The target is the ribosomal processing cysteine protease Prp from a Clostridiaceae bacterium. The site of interest combines helices, strands and connecting loops, and presents both acidic and nonpolar side chains.

Target sequence: MIELIIAQDREGGRHGFVAKGHANYACREEDDIICAAVTALAAQAIGAVQDLTDVAMTYWTEPGDIGLRLTERKTESAAELEKVDLLLAALEIGCRQIELSYNTDAAKYVEVRVEESAT

The binder is a nanobody, with this starting sequence: EVQLVESGGGTVQPGGSLRLSCEVSGTSVLSHPSGWDRQAPGKQRELVATIGFLGKTKYADSVKGRFAISRDKDKNTVYLEMNNLKPEDTAVYYCDVDRIRAGEHGFVRSWGQGTQVTVSS

Co-folded model of the target and the binder:
């Protein structure tokens, strides 16, 4: 199962994410269409924050561990933070669509969670 | 196969300038997110400068206003122009190219051997 964890502040602003684990939809990794879909959405979110915002960020991409974190969040403008929130909301929507489309009572492949975090 | 070759390092005095080059083969540099990392002795590797798919540049706070990342389509090369160099900039500098493959886990990154930059008084 993949856990997608969106980090929110107390006002509900999204400022980071982590995607951990594997869907285990198929025996072969290269055939796992759910892992491929989550990876594409995660990569889009990282690339979009890189190109469409001025925020300071770091990211990592490891098998079963993909994430993004803002590094200077307290000094970023509200306008730039609103862009990040929008881009991560789009990531959340995409991953919830995968969750809806593939999860069953018998098999859970993706779980989306939102967690309050200072950073 | 993507391959990266860094060059342009050397020893300079404080306040000096260098231009690092990263020649890329096996892909086009124009559309790839690229960046420069550095690692000083006894320190963790840190991200210095990035350029995204759409050409947006970002910099570590420690180098903002002094360093500039760019691409040259004709030479398939990524550059780091470093101005007003300080002893704290002494490190091995590595070029990277992130490659995102739909349908596979994670990103594929290629790392060169690095190029040494030494800023000494």
């Amino acid at each position: 199962m993949i856990e997608l964890i969106i980090a929110q502040d107390r006002e509900g602003g999204r400022h980071g994410f982590v995607a951990k684990g594997h869907a285990n939809y198929a025996c072969r990794e290269e055939d796992d269409i759910i892992c491929a879909a989550v990876t594409a959405l995660a990569a889009q979110a990282i690339g979009a924050v890189q190109d469409l915002t001025d925020v300071a960020m770091t990211y990592w991409t490891e098998p079963g561990d993909i994430g993004l974190r803002l590094t200077e969040r307290k000094t970023e403008s509200a306008a730039e933070l609103e862009k990040v929130d929008l881009l991560l909301a789009a990531l959340e929507i995409g991953c919830r669509q995968i969750e809806l489309s593939y999860n069953t009572d018998a098999a859970k492949y993706v779980e989306v969670r939102v967690e309050e975090s200072a950073t | 196969e993507v391959q990266l070759v860094e060059s342009g390092g050397g020893t300079v005095q404080p306040g000096g300038s260098l231009r690092l080059s990263c020649e890329v083969s096996g892909t086009s540099v124009l559309s790839h997110p690229s960046g420069w990392d550095r690692q000083a002795p006894g320190k963790q590797r840190e991200l210095v400068a990035t350029i995204g798919f759409l050409g947006k540049t970002k910099y570590a706070d420690s180098v903002k206003g002094r360093f500039a990342i760019s691409r040259d389509k004709d030479k398939n090369t990524v550059y780091l122009e470093m101005n007003n160099l300080k002893p704290e900039d002494t490190a091995v500098y590595y070029c990277d190219v992130d490659r995102i493959r739909a349908g596979e886990h994670g990103f594929v990154r290629s790392w060169g051997q690095g190029t040494q930059v030494t800023v000494s008084s």

Residues are numbered sequentially along each chain, not by an antibody scheme. All structures and effects here are computed predictions, and none has been confirmed by experiment. Each mutant is built on and compared with the running best, initially the starting nanobody.

Problem. What happens with H32F and P33Q in CDR1, together with F107L in CDR3?

Solution. The mutant is predicted to bind better and becomes the running best. Neither old CDR1 residue makes steady contact, whereas F32 rests on target A43, I46 and G47, and Q33 meets target Q50 and Y59. Binder L107 keeps the phenylalanine's contacts with target A43 and T61, and binder R109 now lies against target Y59. Engaging CDR1 is a plausible cause, though no swap is isolated.

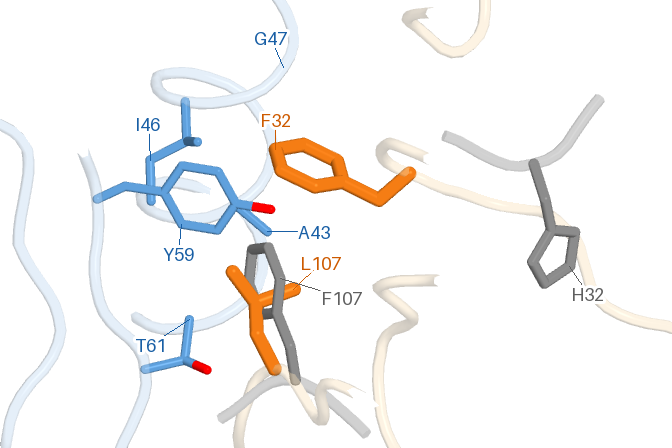
F107L and H32F near target A43, I46, G47, Y59 and T61, with old side chains gray, new ones orange and target residues blue. In every panel, a dashed line is a polar contact in that particular model; a bond that most other predictions lack is treated as absent in the text.

Problem. How does T50D in CDR2 fare alongside L107I in CDR3?

Solution. Predicted binding is about unchanged, so the running best stays. Binder position 50 gives up its hydrogen bond to target Q50, while isoleucine covers target A43 and T61 as leucine does. Both swaps may be tolerated, or their effects may cancel.

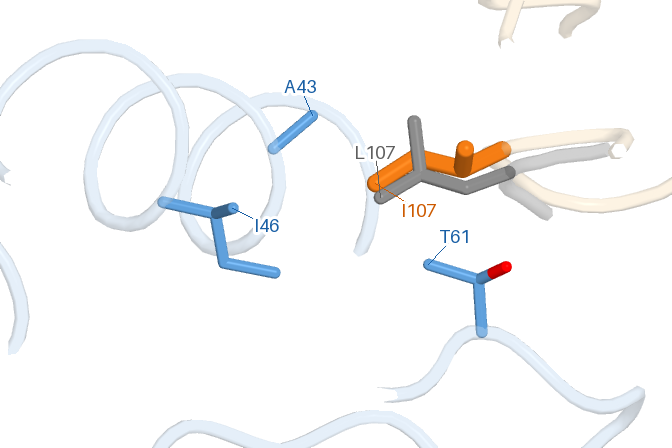
L107I beside target A43, I46 and T61.

Problem. What follows from F32L in CDR1, K58S in CDR2 and R109E in CDR3?

Solution. The predicted effect is negative, and the swaps are dropped. Beforehand, binder F32 covers a target helix, K58 hydrogen bonds to the target backbone, and R109 bonds to target Y59. The mutant cannot be placed reliably, so its contacts offer no explanation.

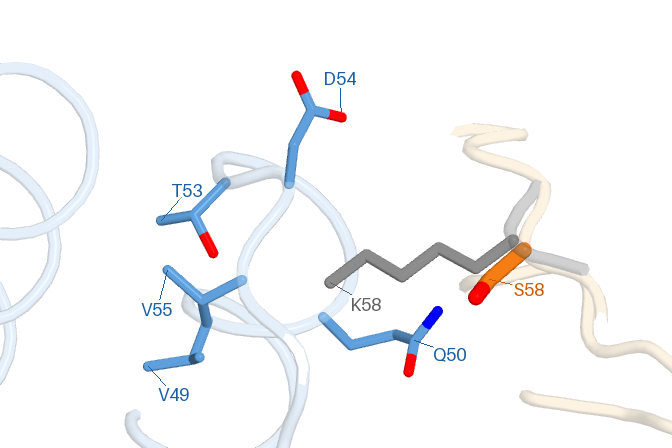
K58S with target V49, Q50, T53, D54 and V55.

Problem. Suppose F32T in CDR1 comes with L54R and K56Y in CDR2. What then?

Solution. This mutant is predicted to bind far worse and is set aside. In the running best, L54 and K56 use their backbones to bond to target D51, and K56 forms a salt bridge with target D54. Tyrosine cannot supply that charge, but the new arrangement is uncertain and any of the swaps could be responsible.

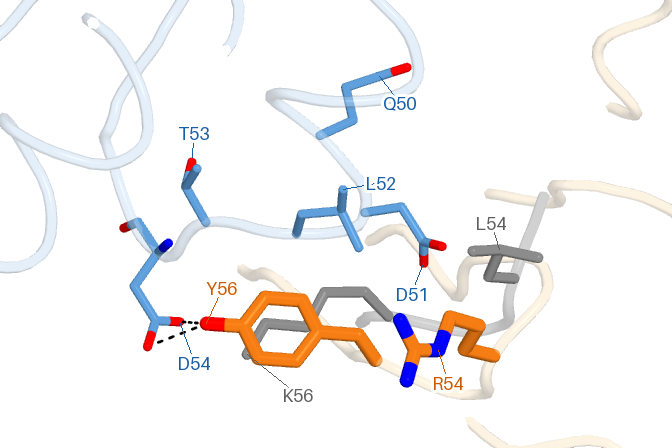
K56Y and L54R along target residues Q50 to D54.

Problem. What does L54V in CDR2 do alone?

Solution. It is predicted to impair binding, so leucine stays. Valine retains both the packing and the backbone hydrogen bond with target D51, but neighboring binder G55 loses its own bond to that aspartate. Valine branches closer to the backbone, which may disturb the shape of the loop.

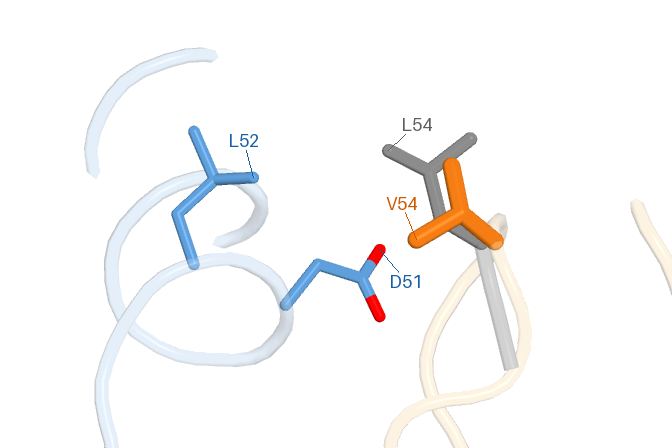
L54V next to target D51 and L52.

Problem. How do F53Y in CDR2 and D98L in CDR3 affect the complex?

Solution. They are predicted to improve binding, and both carry forward. Binder position 53 keeps its backbone bond to target D51. Leucine at 98 loses the aspartate's hydrogen bond to target Y59, but still touches that ring and also reaches target I46. Elsewhere, binder Q33 gains a bond to target Q50 and binder I100 meets target T39, although binder E104 nears the like charge of target E29. Removing a charge beside nonpolar surface may help, but the swaps share the credit.

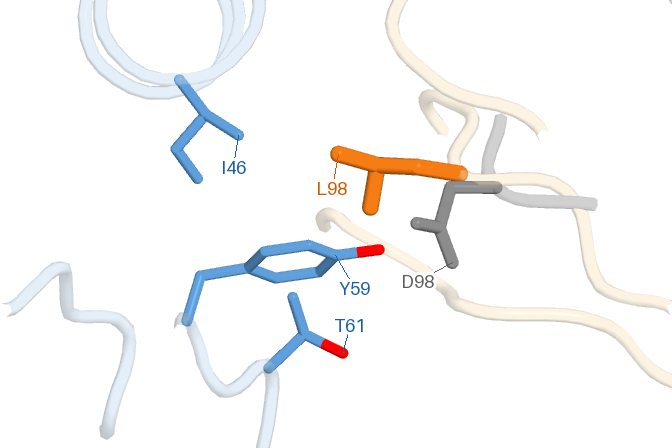
D98L among target I46, Y59 and T61.

Problem. What is the effect of H105F in CDR3?

Solution. The predicted effect is strongly negative, and histidine is retained. Binder H105 hydrogen bonds to the backbone of target E29 and E30, nestles against E30, C35 and A36, and bonds through its own backbone to target T39. Phenylalanine only grazes target E29. Its ring has no nitrogens, which suggests that polar bonds are what seat this part of the loop.

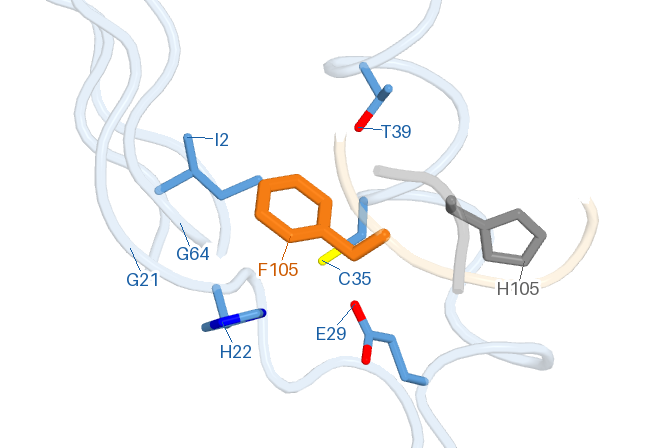
H105F with target residues including E29, C35 and T39.

Problem. What comes of pairing F32I in CDR1 with G52N in CDR2?

Solution. The pair is predicted to impair binding severely and is not kept. Binder F32 ordinarily lies on target A43 and G47, while G52 just brushes target Q50 and D51. No dependable placement emerges for the mutant, so a missing ring or a crowded CDR2 remains conjecture.

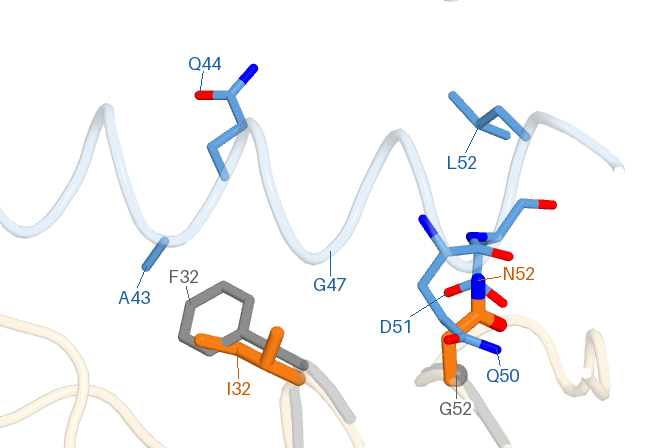
F32I and G52N laid onto the earlier design's pose, near target A43, G47, Q50 and D51.

Problem. Does Q33H in CDR1 make a difference?

Solution. The mutant is predicted to bind better and takes over as the running best. Both glutamine and histidine touch and hydrogen bond to target Q50 and Y59, so the contacts do not explain the gain. Perhaps the less flexible histidine costs less to hold in place.

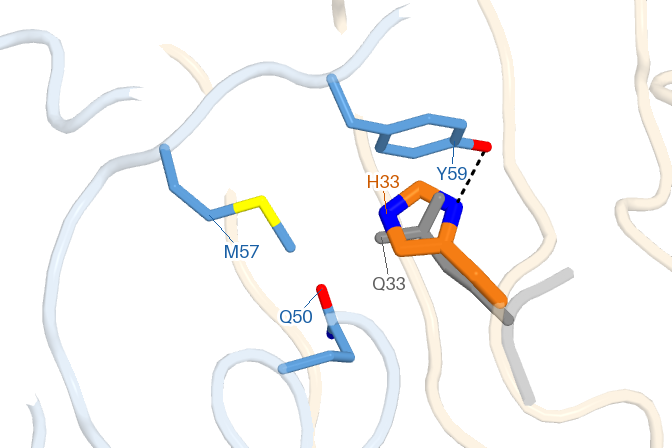
Q33H beside target Q50, M57 and Y59.

Problem. What if F32S in CDR1 accompanies G52N in CDR2?

Solution. Binding is predicted to be far worse, and neither swap survives. Small, polar serine is an unlikely substitute for the ring on target A43 and G47, and asparagine adds bulk near target Q50 and D51. The modelled complex is too uncertain to confirm either idea.

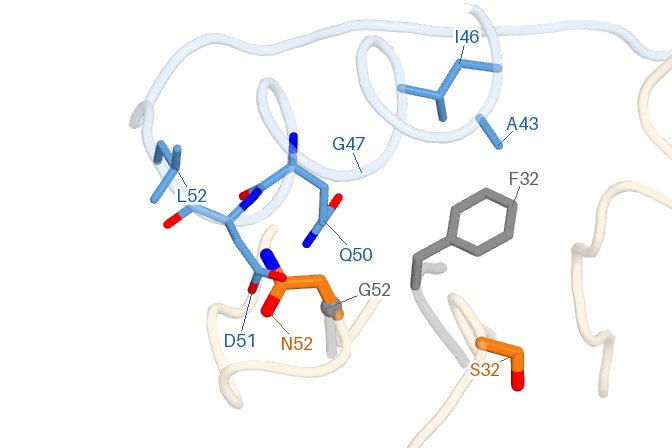
F32S and G52N superimposed on the earlier design's pose, near target A43, I46, G47, Q50 and D51.

Problem. Where does L98N in CDR3 lead?

Solution. The predicted effect is positive, and N98 joins the running best. Leucine simply leans on target Y59, while asparagine keeps that contact and adds a hydrogen bond. The original aspartate also makes such a bond, so this position seems to prefer a partner for the tyrosine that is polar but uncharged.

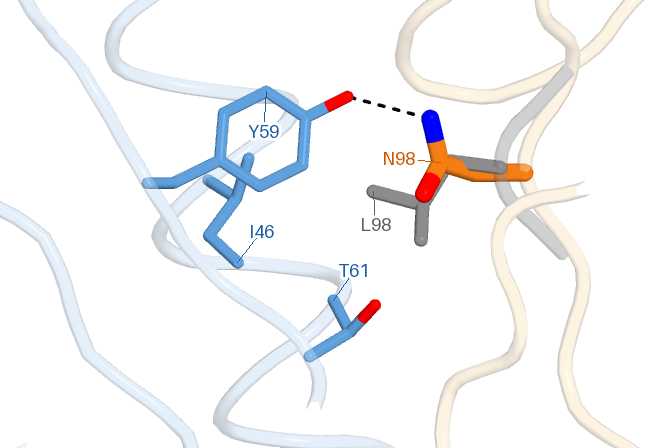
L98N with target I46, Y59 and T61.

Problem. How does the design respond to K58M in CDR2?

Solution. It is predicted to bind much worse, so lysine remains. Binder K58 hydrogen bonds to the backbone of target V49, Q50, T53 and V55, where a helix runs into a loop. Methionine touches target Q50 and M57 but makes none of these bonds. The carbonyl oxygens exposed at a helix end suit an ammonium group, which probably explains why similar length is not enough.

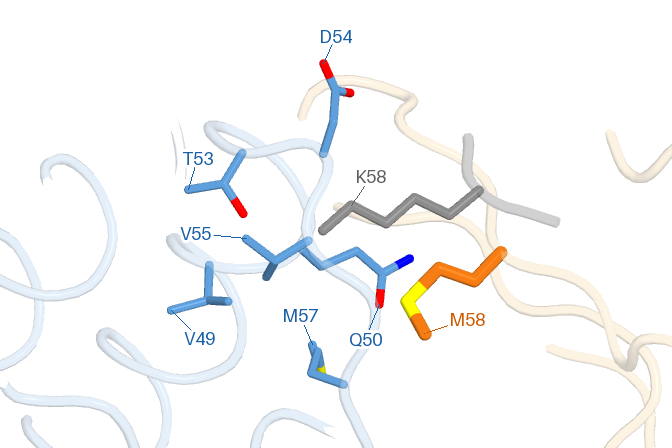
K58M amid target V49, Q50, T53, V55 and M57.

Problem. What should we expect from G52F in CDR2?

Solution. The swap is predicted to impair binding greatly and is discarded. Glycine scarcely contacts target Q50 and D51, yet with phenylalanine the binder has no trustworthy placement. The loop may need glycine's small size or backbone freedom, an inference that also fits the mutants containing G52N.

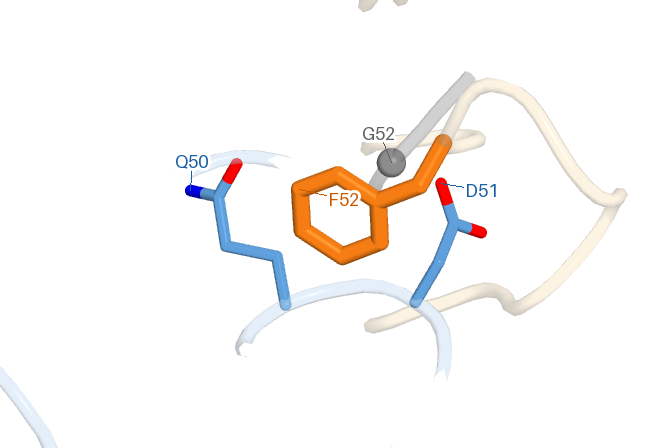
G52F near target Q50 and D51.

Problem. What results from K56Y in CDR2 with N98L and R109M in CDR3?

Solution. The predicted effect is large and negative, leaving the running best in place. The swaps remove the groups behind binder K56's salt bridge to target D54 and the hydrogen bonds from binder N98 and R109 to target Y59. The new contacts cannot be read with confidence. N98L reverses an earlier gain, but its share of this loss is unknown.

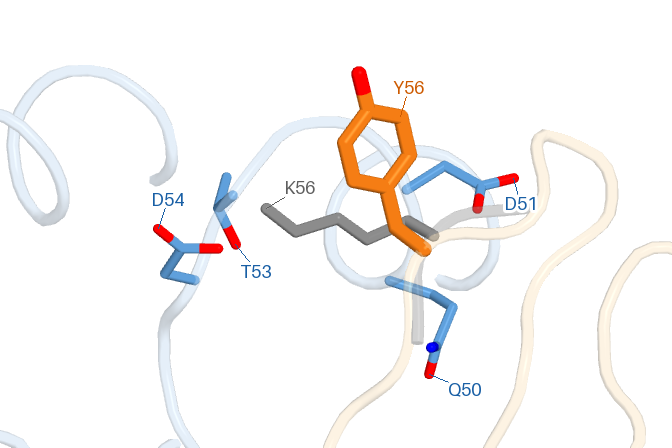
K56Y beside target Q50, D51, T53 and D54.

Problem. How do F32H and H33Q in CDR1 combine with N98S in CDR3?

Solution. Together they are predicted to impair binding sharply, and none is adopted. Histidine at 32 fails to keep the phenylalanine's hold on target A43, I46 and G47. Binder Q33 touches target Q50 and Y59 without the previous hydrogen bonds, while S98 still bonds to target Y59. This points toward CDR1 without isolating a cause.

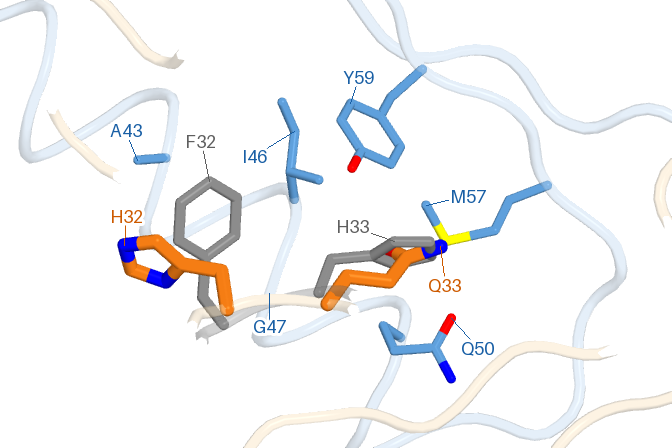
H33Q and F32H with target A43, I46, G47, Q50 and Y59.

Problem. What about F32T in CDR1 with D96T in CDR3?

Solution. This mutant is predicted to bind far worse and is left behind. Neither threonine makes steady contact, whereas binder F32 covers the target helix and D96 skims target Y59. Binder H33 also loses its bonds to target Q50 and Y59, suggesting that the disturbance spreads to an unchanged neighbor.

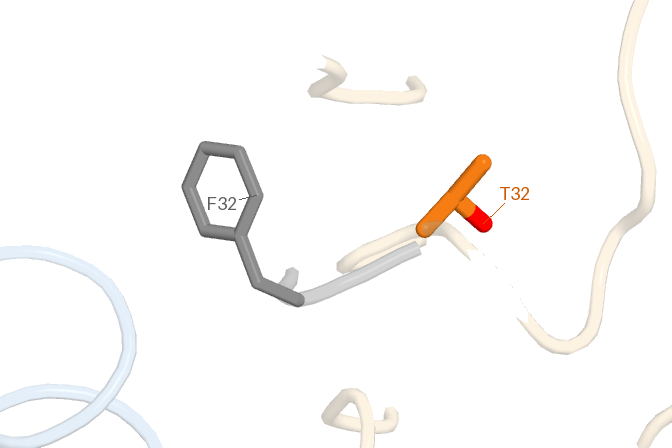
F32T, with the old binder laid onto the new pose.

Problem. What do K58T in CDR2 and L107F in CDR3 do together?

Solution. Their predicted effect is strongly negative, and the running best stands. Threonine loses the lysine's backbone bonds and makes no lasting contact, while binder T50 and K56 lose bonds to target Q50. Phenylalanine meets target T39, A43, T61 and I66 just as leucine does, and CDR3 even gains bonds to target T39 and T61. Given K58M, the missing lysine is the likelier cause.

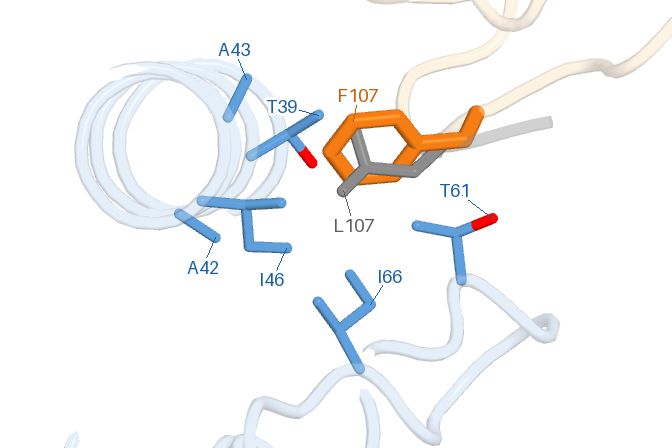
L107F among target T39, A43, T61 and I66.

Problem. How does F32K in CDR1 fare with K56R and T57Y in CDR2?

Solution. Much worse binding is predicted, so these swaps are rejected. Lysine puts a charge where F32 meets nonpolar target surface, arginine reshapes the partner of target D54, and tyrosine enlarges a residue that hardly reaches target Q50. Without a reliable model of the complex, these possibilities cannot be separated.

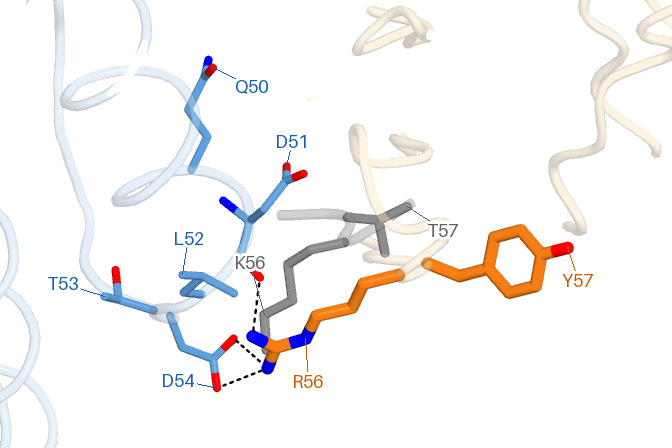
K56R and T57Y along target residues Q50 to D54.

The overall best is the mutant produced by L98N, which differs from the start by H32F, P33H, F53Y, D98N and F107L. It is predicted to bind far better than the starting nanobody, and its interface is modelled with confidence.

Final sequence: EVQLVESGGGTVQPGGSLRLSCEVSGTSVLSFHSGWDRQAPGKQRELVATIGYLGKTKYADSVKGRFAISRDKDKNTVYLEMNNLKPEDTAVYYCDVNRIRAGEHGLVRSWGQGTQVTVSS

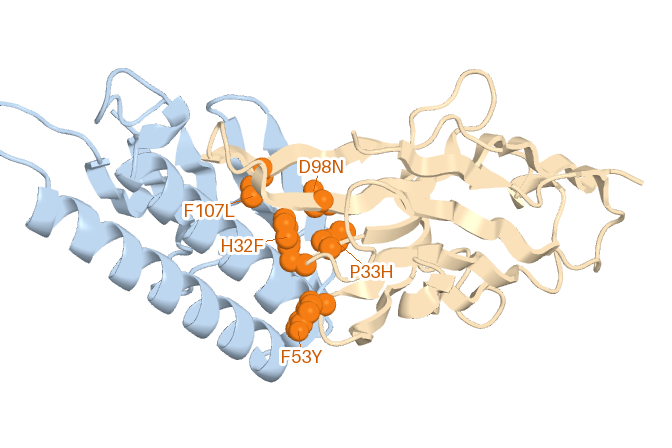
The whole final complex, with the target pale blue, the binder pale orange and side chains that differ from the start as orange spheres.

What, then, does this target want from a binder? In CDR1, the predictions favor phenylalanine at 32, lying on the nonpolar helix face of target A43, I46 and G47, although this position is never changed alone. They prefer histidine at 33, bridging target Q50 and Y59.

In CDR2, they favor lysine at 58 for the target's helix end, glycine at 52, and leucine at 54 in the loop whose backbone grips target D51. Binder K56 pairs with target D54, though support for it comes only from combined swaps.

In CDR3, they favor neutral, polar asparagine at 98, which joins binder R109 at target Y59, and histidine at 105 for the backbone of target E29 and E30. Leucine at binder 107 suits the patch around target A43 and T61, and isoleucine may serve too. Above all, the predictions argue against bulk at binder 52 and against nonpolar replacements for the hydrogen bonding side chains at binder 58 and 105.